A phenylalanine on a surface loop marks this site on the target, a TNase-like domain-containing protein from the Sinorhizobium/Ensifer group. A 93-residue minibinder was modelled against it. All structures and binding effects here were computed, and would need experiments to confirm them.

Target sequence: MHKRLFVIAALAVATNPHAVTSAKAGGNINIIDGDTIRMNGITIRIMELDTPETFRSRCENELVLGLAAKKHLRSLIDSGMVTYEATGTDRYGRTLAKVHVGDINVGQQMIRDGFALRYQPGKDAKLARLRHWCGPDAGLDDTWKNTGTK

Starting binder: MKDHKSFQVVIDADDVEDVEYVKELIDYMGVDVLAYKEEDGELIIFLEIPKPKKQSDKSFKLFADNVKELFKTLGNVEVRPQDDDSDYLFLFE

Predicted complex (target, then binder):
């Protein structure tokens, strides 16, 4: 069992959820996945998009597409000043946020550039996105995984 | 041919935040911990990336590189290849 420890190291003076939190990228920004970054000790799930998985891929095409999305996100993040507007916390303790580089909304840009699909909640929407990446026969219970251990 | 599956990460054992984050990443990525030891103030974790039988060798290399690269981007974490069987034999005491 793995316990999540979230140490919130906020450099921002304001913690108001409707205000823009300007956390300039004073340190490295780690790209965890095509929709997830870590900066200043905070893991941010970028809102409104879903990208193919790179660590829990259900098919080889999903892995390839996910790595491409991750690389594209790296290029966007590196193109300017990163800011985010936190809108909540998910059940895993990640900060849900809109992320910008300069005036560019990163999530919307990833979708426009063809590296992400718009997030919609629910199992049926998740299956539709998976089938977009893995083909019409893919299922959420597929066991081709990078974790086929044991 | 070199085994893409096994590698080590090395962390300053006193960097509690980095140690905890590495543990989270290991769990998230589904990488197996074979063993660990603490030596000279360093935490050394011996890791194995599982390879599904259906996954191609080329695709597995892409995944394995992605796993190692994520650790490398942390800045205070060293990634070492598992080339020395003597260290591995210690882990089976």
């Amino acid at each position: 069992m793995h316990k999540r420890l979230f140490v919130i190291a906020a450099l921002a003076v304001a913690t108001n959820p409707h205000a823009v939190t300007s956390a300039k990228a004073g340190g490295n920004i780690n790209i965890i996945d095509g929709d997830t970054i870590r900066m200043n000790g905070i893991t941010i799930r970028i809102m409104e998009l879903d990208t193919p998985e790179t660590f829990r891929s259900r098919c080889e095409n999903e892995l390839v597409l996910g790595l491409a999305a991750k690389k594209h996100l790296r290029s966007l993040i590196d193109s300017g000043m990163v800011t985010y507007e936190a809108t909540g916390t998910d059940r895993y303790g990640r900060t849900l946020a809109k992320v910008h580089v300069g005036d560019i909304n990163v999530g919307q840009q990833m979708i426009r550039d063809g590296f992400a699909l718009r997030y919609q909640p629910g199992k049926d929407a998740k299956l539709a996105r998976l089938r977009h990446w893995c083909g019409p026969d893919a299922g959420l219970d597929d066991t081709w995984k990078n974790t086929g251990t044991k | 041919m070199k085994d893409h599956k096994s590698f080590q990460v090395v962390i300053d054992a006193d960097d509690v935040e980095d140690v905890e984050y590495v543990k989270e990443l290991i769990d998230y990525m589904g990488v197996d911990v074979l063993a660990y030891k603490e030596e000279d103030g360093e935490l050394i974790i011996f890791l194995e990336i599982p390879k599904p039988k259906k996954q191609s060798d080329k695709s597995f290399k892409l995944f394995a590189d992605n796993v190692k690269e994520l650790f490398k981007t942390l800045g205070n974490v060293e990634v070492r290849p598992q080339d020395d069987d003597s260290d591995y034999l210690f882990l089976f005491e």

At the start, that target residue, Phe55, met Tyr28 and Met29 of the binder's first helix and Phe63, Asn66, Val67 and Leu70 of its second. A binder loop lay against target Trp144. The starting design served as the first running best.

## Variant 1: position 30

On a quick pass, arginine in place of binder Gly30 seemed neutral for predicted binding. This loop glycine had only grazed target Arg56, and the arginine merely brushed target Lys145. Neither engaged the target much, and the glycine stayed.

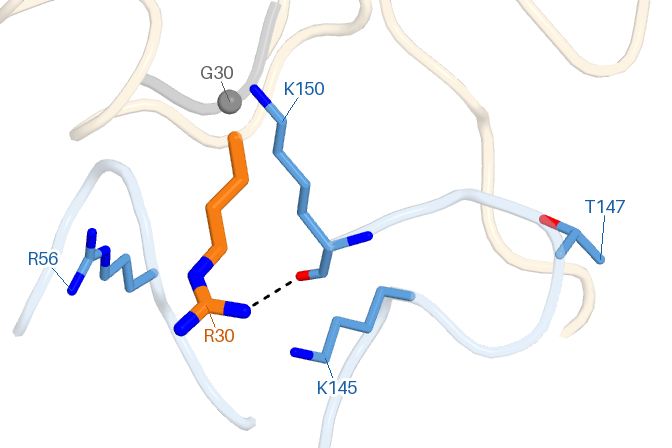
Arginine in place of Gly30 near target Arg56 and Lys145, with the old side chain gray, the new one orange and target residues blue. Dashes in these pictures mark polar contacts in a single prediction; the text goes by what most predictions agree on, which may be fewer bonds.

## Variant 2: position 28

Benchmarked against the running best, asparagine in place of binder Tyr28 ranked about equally for predicted binding. The tyrosine had rested on target Phe55 and hydrogen-bonded to Asp33 and, through backbone, Arg56. The smaller asparagine lay against target Ile32 instead, and the binder moved. New contacts, including a hydrogen bond from binder Glu24 to target Thr43, may have offset the losses. Tyr28 was retained.

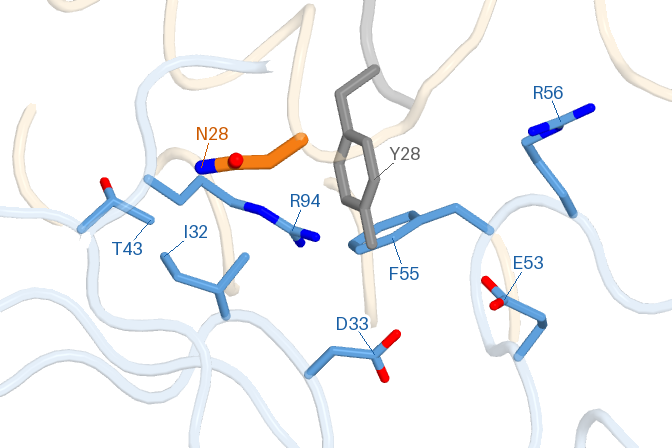
Asparagine in place of Tyr28, with target Ile32, Asp33, Phe55 and Arg56.

## Variant 3: position 29

Introducing isoleucine in place of binder Met29 gave no real shift in predicted binding. Both hydrophobic side chains leaned from the first helix onto target Phe55, suggesting that the ring accepted either shape. The running best was unchanged.

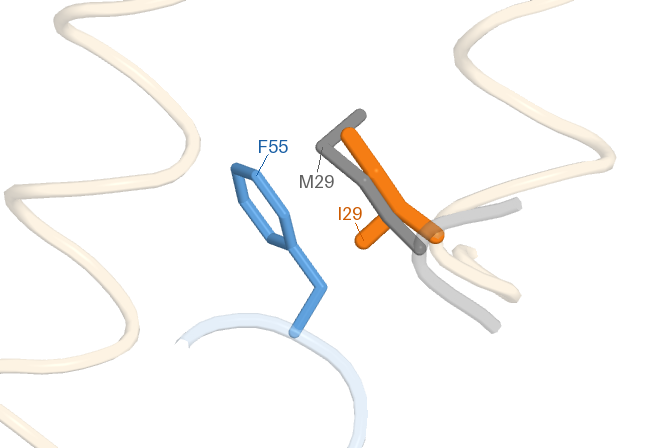
Isoleucine in place of Met29, beside target Phe55.

## Variant 4: position 50

With alanine in place of binder Pro50, binding was expected to be on par with the running best's. The proline, on a strand, had no lasting target contact, and the alanine only skimmed target Asn146, Thr147 and Gly148. This peripheral mutation was dropped.

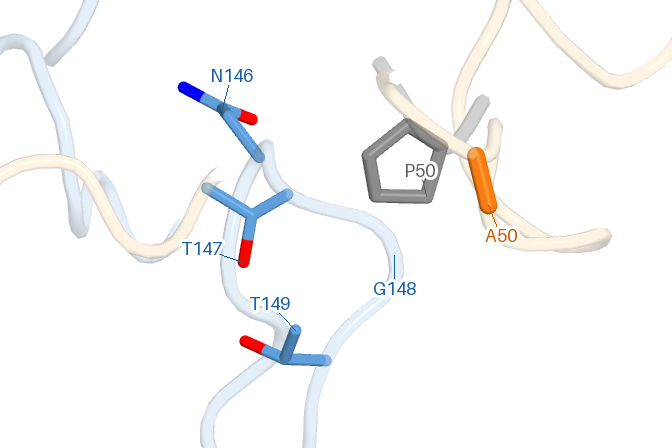
Alanine in place of Pro50, near target Asn146, Thr147 and Gly148.

## Variant 5: position 70

At first look, threonine in place of binder Leu70 seemed to help predicted binding. Threonine kept the leucine's contacts with target Ile32 and Phe55 and added a hydrogen bond to the target's Lys70. With both a methyl and a hydroxyl, it probably suited this border between hydrophobic and charged surface. Although binder Thr73 lost a hydrogen bond to target Asn30, this variant became the running best.

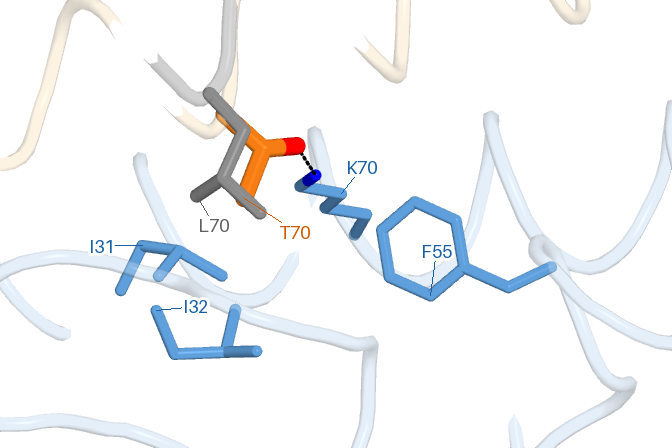
Threonine in place of Leu70, with target Ile32, Phe55 and Lys70.

## Variant 6: positions 29 and 55

Set against the running best, glutamine in place of binder Met29 plus arginine in place of binder Gln55 ranked far lower for predicted binding. Gln29 still touched target Phe55, but offered it a polar amide. Gln55 had rested on target Trp144, whereas Arg55 hardly reached it or target Leu63, and the binder repositioned. Either mutation might have spoiled the packing, and both were discarded.

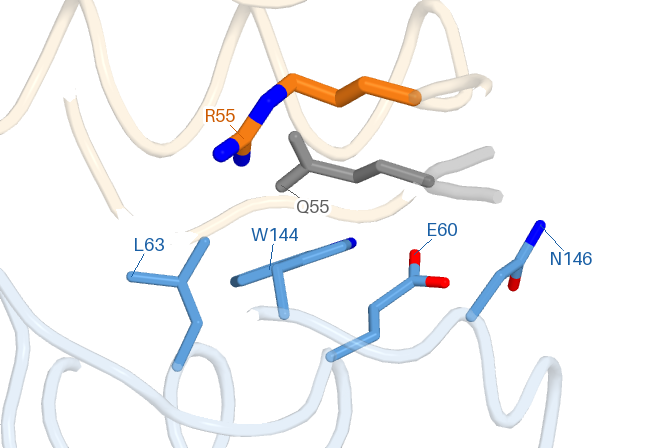
Arginine in place of Gln55, with target Glu60, Leu63 and Trp144.

## Variant 7: position 29

Valine in place of binder Met29 brought no clear change in computed binding. Though shorter, it still reached target Phe55, which again seemed tolerant of different aliphatic partners. Elsewhere, binder Pro52 gained contact with target Lys145, while binder Thr70 lost touch with target Ile32. Met29 stayed.

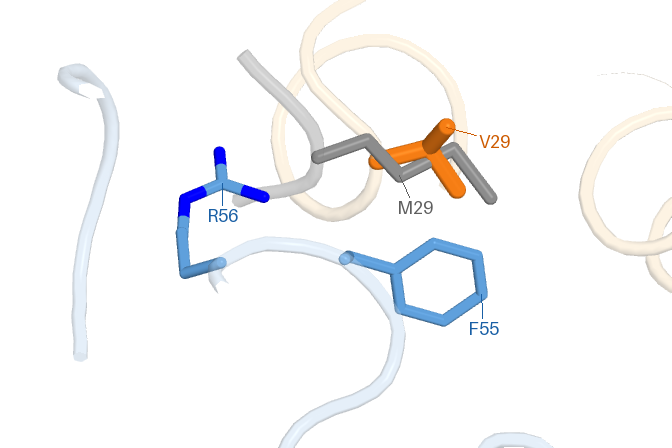
Valine in place of Met29, with target Phe55 and Arg56.

## Variant 8: position 55

For methionine in place of binder Gln55, binding was predicted to be stronger than the running best's. Both loop residues lay against target Trp144, but a flexible, nonpolar thioether plausibly matched the indole better than an amide did. Hydrogen bonds also appeared from binder Tyr28 to target Glu53 and from binder Ser59 to target Glu60. Met55 joined Thr70 in the running best.

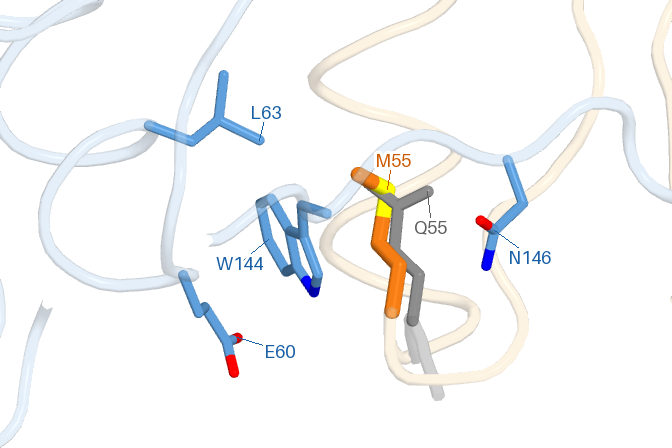
Methionine in place of Gln55, with target Leu63 and Trp144.

## Variant 9: position 17

A quick assessment of serine in place of binder Glu17 predicted little effect on binding. The glutamate, on the first helix, had only brushed target Arg38 and Gly41, and the shorter serine made no lasting contact. There was apparently little to lose here in this arrangement, and Glu17 remained.

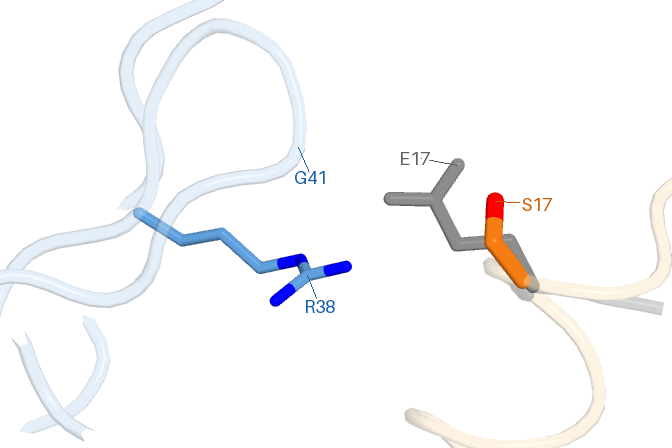
Serine in place of Glu17, near target Arg38 and Gly41.

## Variant 10: position 25

Compared with the running best, tyrosine in place of binder Leu25 ranked lower for predicted binding. The leucine had scarcely met target Ile32, and the tyrosine made fuller contact. However, binder Tyr28 lost its hydrogen bond to target Glu53, and binder Leu74 left target Asn30. The larger ring may have disturbed the surrounding fit, and it was not kept.

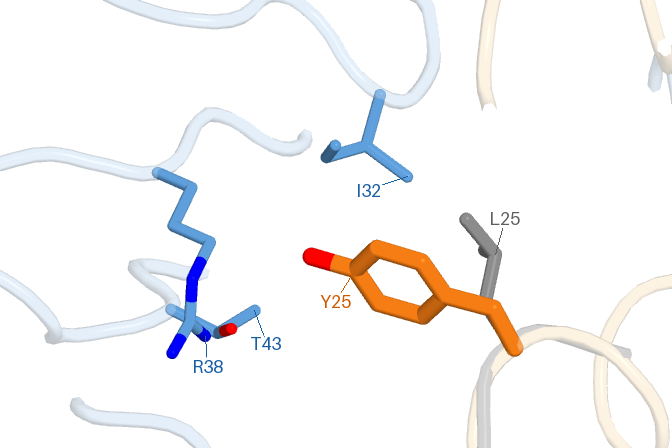
Tyrosine in place of Leu25, with target Ile32, Arg38 and Thr43.

## Variant 11: positions 66 and 70

Introducing aspartate in place of binder Asn66 and arginine in place of binder Thr70 produced a steep decline in predicted binding. Asn66 had hydrogen-bonded to target Thr54 and Lys70, and Thr70 to the same lysine. The new complex could not be modelled reliably, so its contacts offered no explanation. Aspartate lacks the amide's hydrogen-bond donor, and arginine might repel the lysine, but these remained guesses. Neither was carried forward.

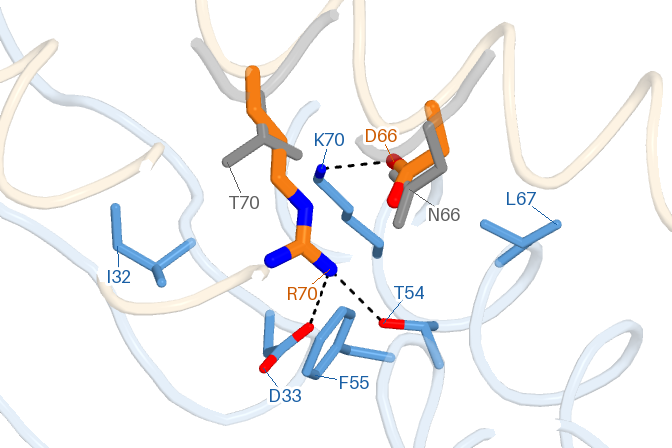
Aspartate in place of Asn66 and arginine in place of Thr70, with target Thr54, Phe55 and Lys70.

## Variant 12: positions 29 and 74

With isoleucine in place of binder Met29 and proline in place of binder Leu74, expected binding was stronger than the running best's. Ile29 stayed against target Phe55 but lacked the methionine's backbone hydrogen bond to target Lys145. Pro74, in a loop, gave up the leucine's contact with target Asn30. The binder resettled, bringing its Tyr21 against that asparagine and its Glu17 into a hydrogen bond with the backbone of target Gly41.

The gain may have come from this rearrangement. Isoleucine alone had been neutral in an earlier background and proline was never tried alone, so neither could be given sole credit. Both entered the running best.

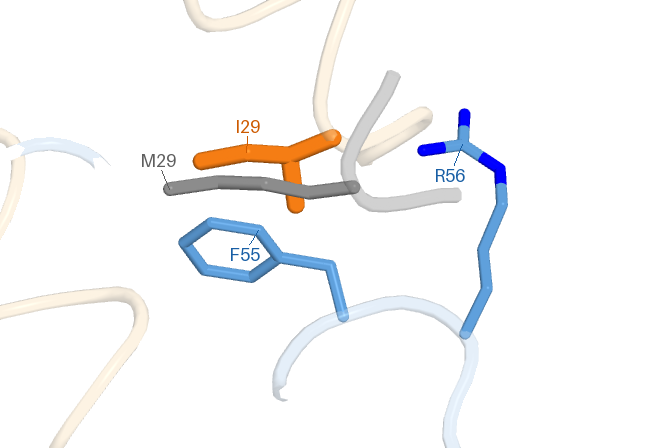
Isoleucine in place of Met29, with target Phe55 and Arg56.

## Variant 13: positions 17 and 25

On first inspection, methionine in place of binder Glu17 with phenylalanine in place of binder Leu25 seemed to hurt predicted binding badly. Residue 17 traded its hydrogen bond to target Gly41 for contact with Ile32, while residue 25 moved from target Ile32 to Phe55. Binder Glu24 also lost its hydrogen bond to target Thr43. The first helix had apparently slid from a better position, and the pair was rejected.

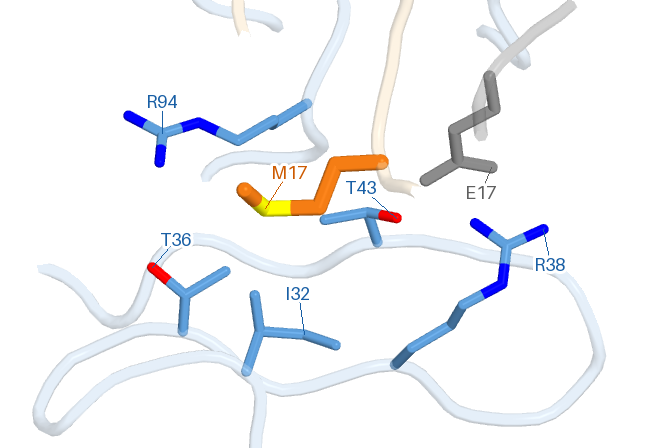
Methionine in place of Glu17, with target Ile32, Arg38 and Thr43 and the old binder overlaid on the new pose.

## Variant 14: position 30

Tested against the current running best, arginine in place of binder Gly30 ranked about level for predicted binding. Where glycine had grazed target Arg56, the arginine put another positive charge close by. Any repulsion seemed minor, perhaps because a loop side chain can move aside. Gly30 was retained.

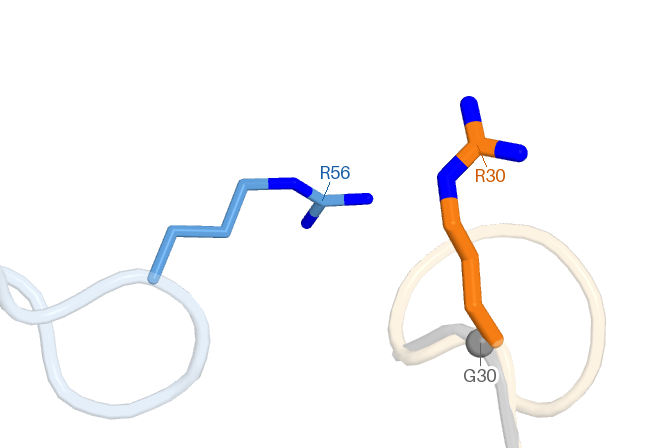
Arginine in place of Gly30 near target Arg56, with the old binder overlaid on the new pose.

## Variant 15: position 66

Putting phenylalanine in place of binder Asn66 caused a large drop in predicted binding. The ring touched target Leu67 and Lys70 but could not reproduce the asparagine's hydrogen bonds to Thr54 and Lys70, and the binder was displaced. This second-helix position probably needed a compact polar group, so Asn66 stayed.

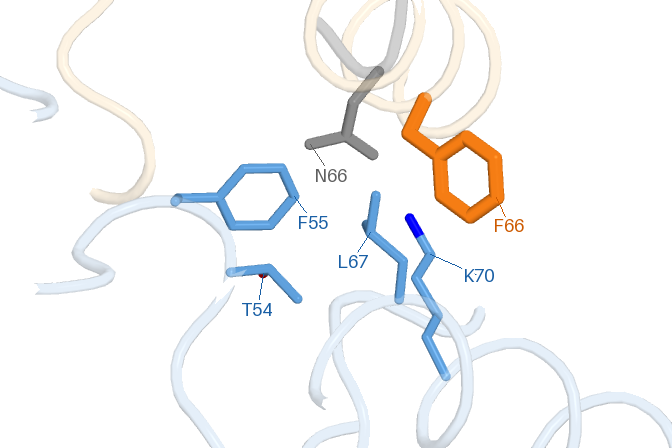
Phenylalanine in place of Asn66, with target Thr54, Leu67 and Lys70.

## What the predictions favored

The best design overall was variant 12, carrying Ile29, Met55, Thr70 and Pro74. Its predicted binding ranked far above the starting design's, and its interface was modelled with confidence.

Final binder: MKDHKSFQVVIDADDVEDVEYVKELIDYIGVDVLAYKEEDGELIIFLEIPKPKKMSDKSFKLFADNVKETFKTPGNVEVRPQDDDSDYLFLFE

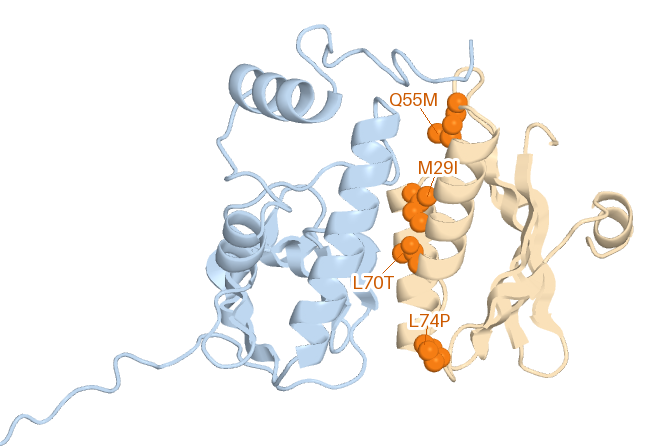
The final complex, with the target pale blue, the binder pale orange and side chains that differ from the start as orange spheres.

The predictions favored a largely hydrophobic cover for target Phe55 and Ile32, supplied by binder Tyr21, Leu25, Tyr28, Ile29, Phe63, Val67 and Thr70. Position 29 accepted methionine, isoleucine or valine. Against target Trp144, they favored methionine at binder position 55.

Around this core, they favored small, neutral hydrogen-bonding residues: binder Asn66 for target Thr54 and Lys70, and binder Thr70 for the same lysine. Binder Glu17 and Glu24 supplied polar contacts with target Gly41, Arg38 and Thr43, though their individual worth was not established. The mutations tried at binder positions 30 and 50 made little difference.

On these predictions, a binder should avoid aromatic rings at positions 25 and 66, and the pairings of Gln29 with Arg55, Asp66 with Arg70, and Met17 with Phe25.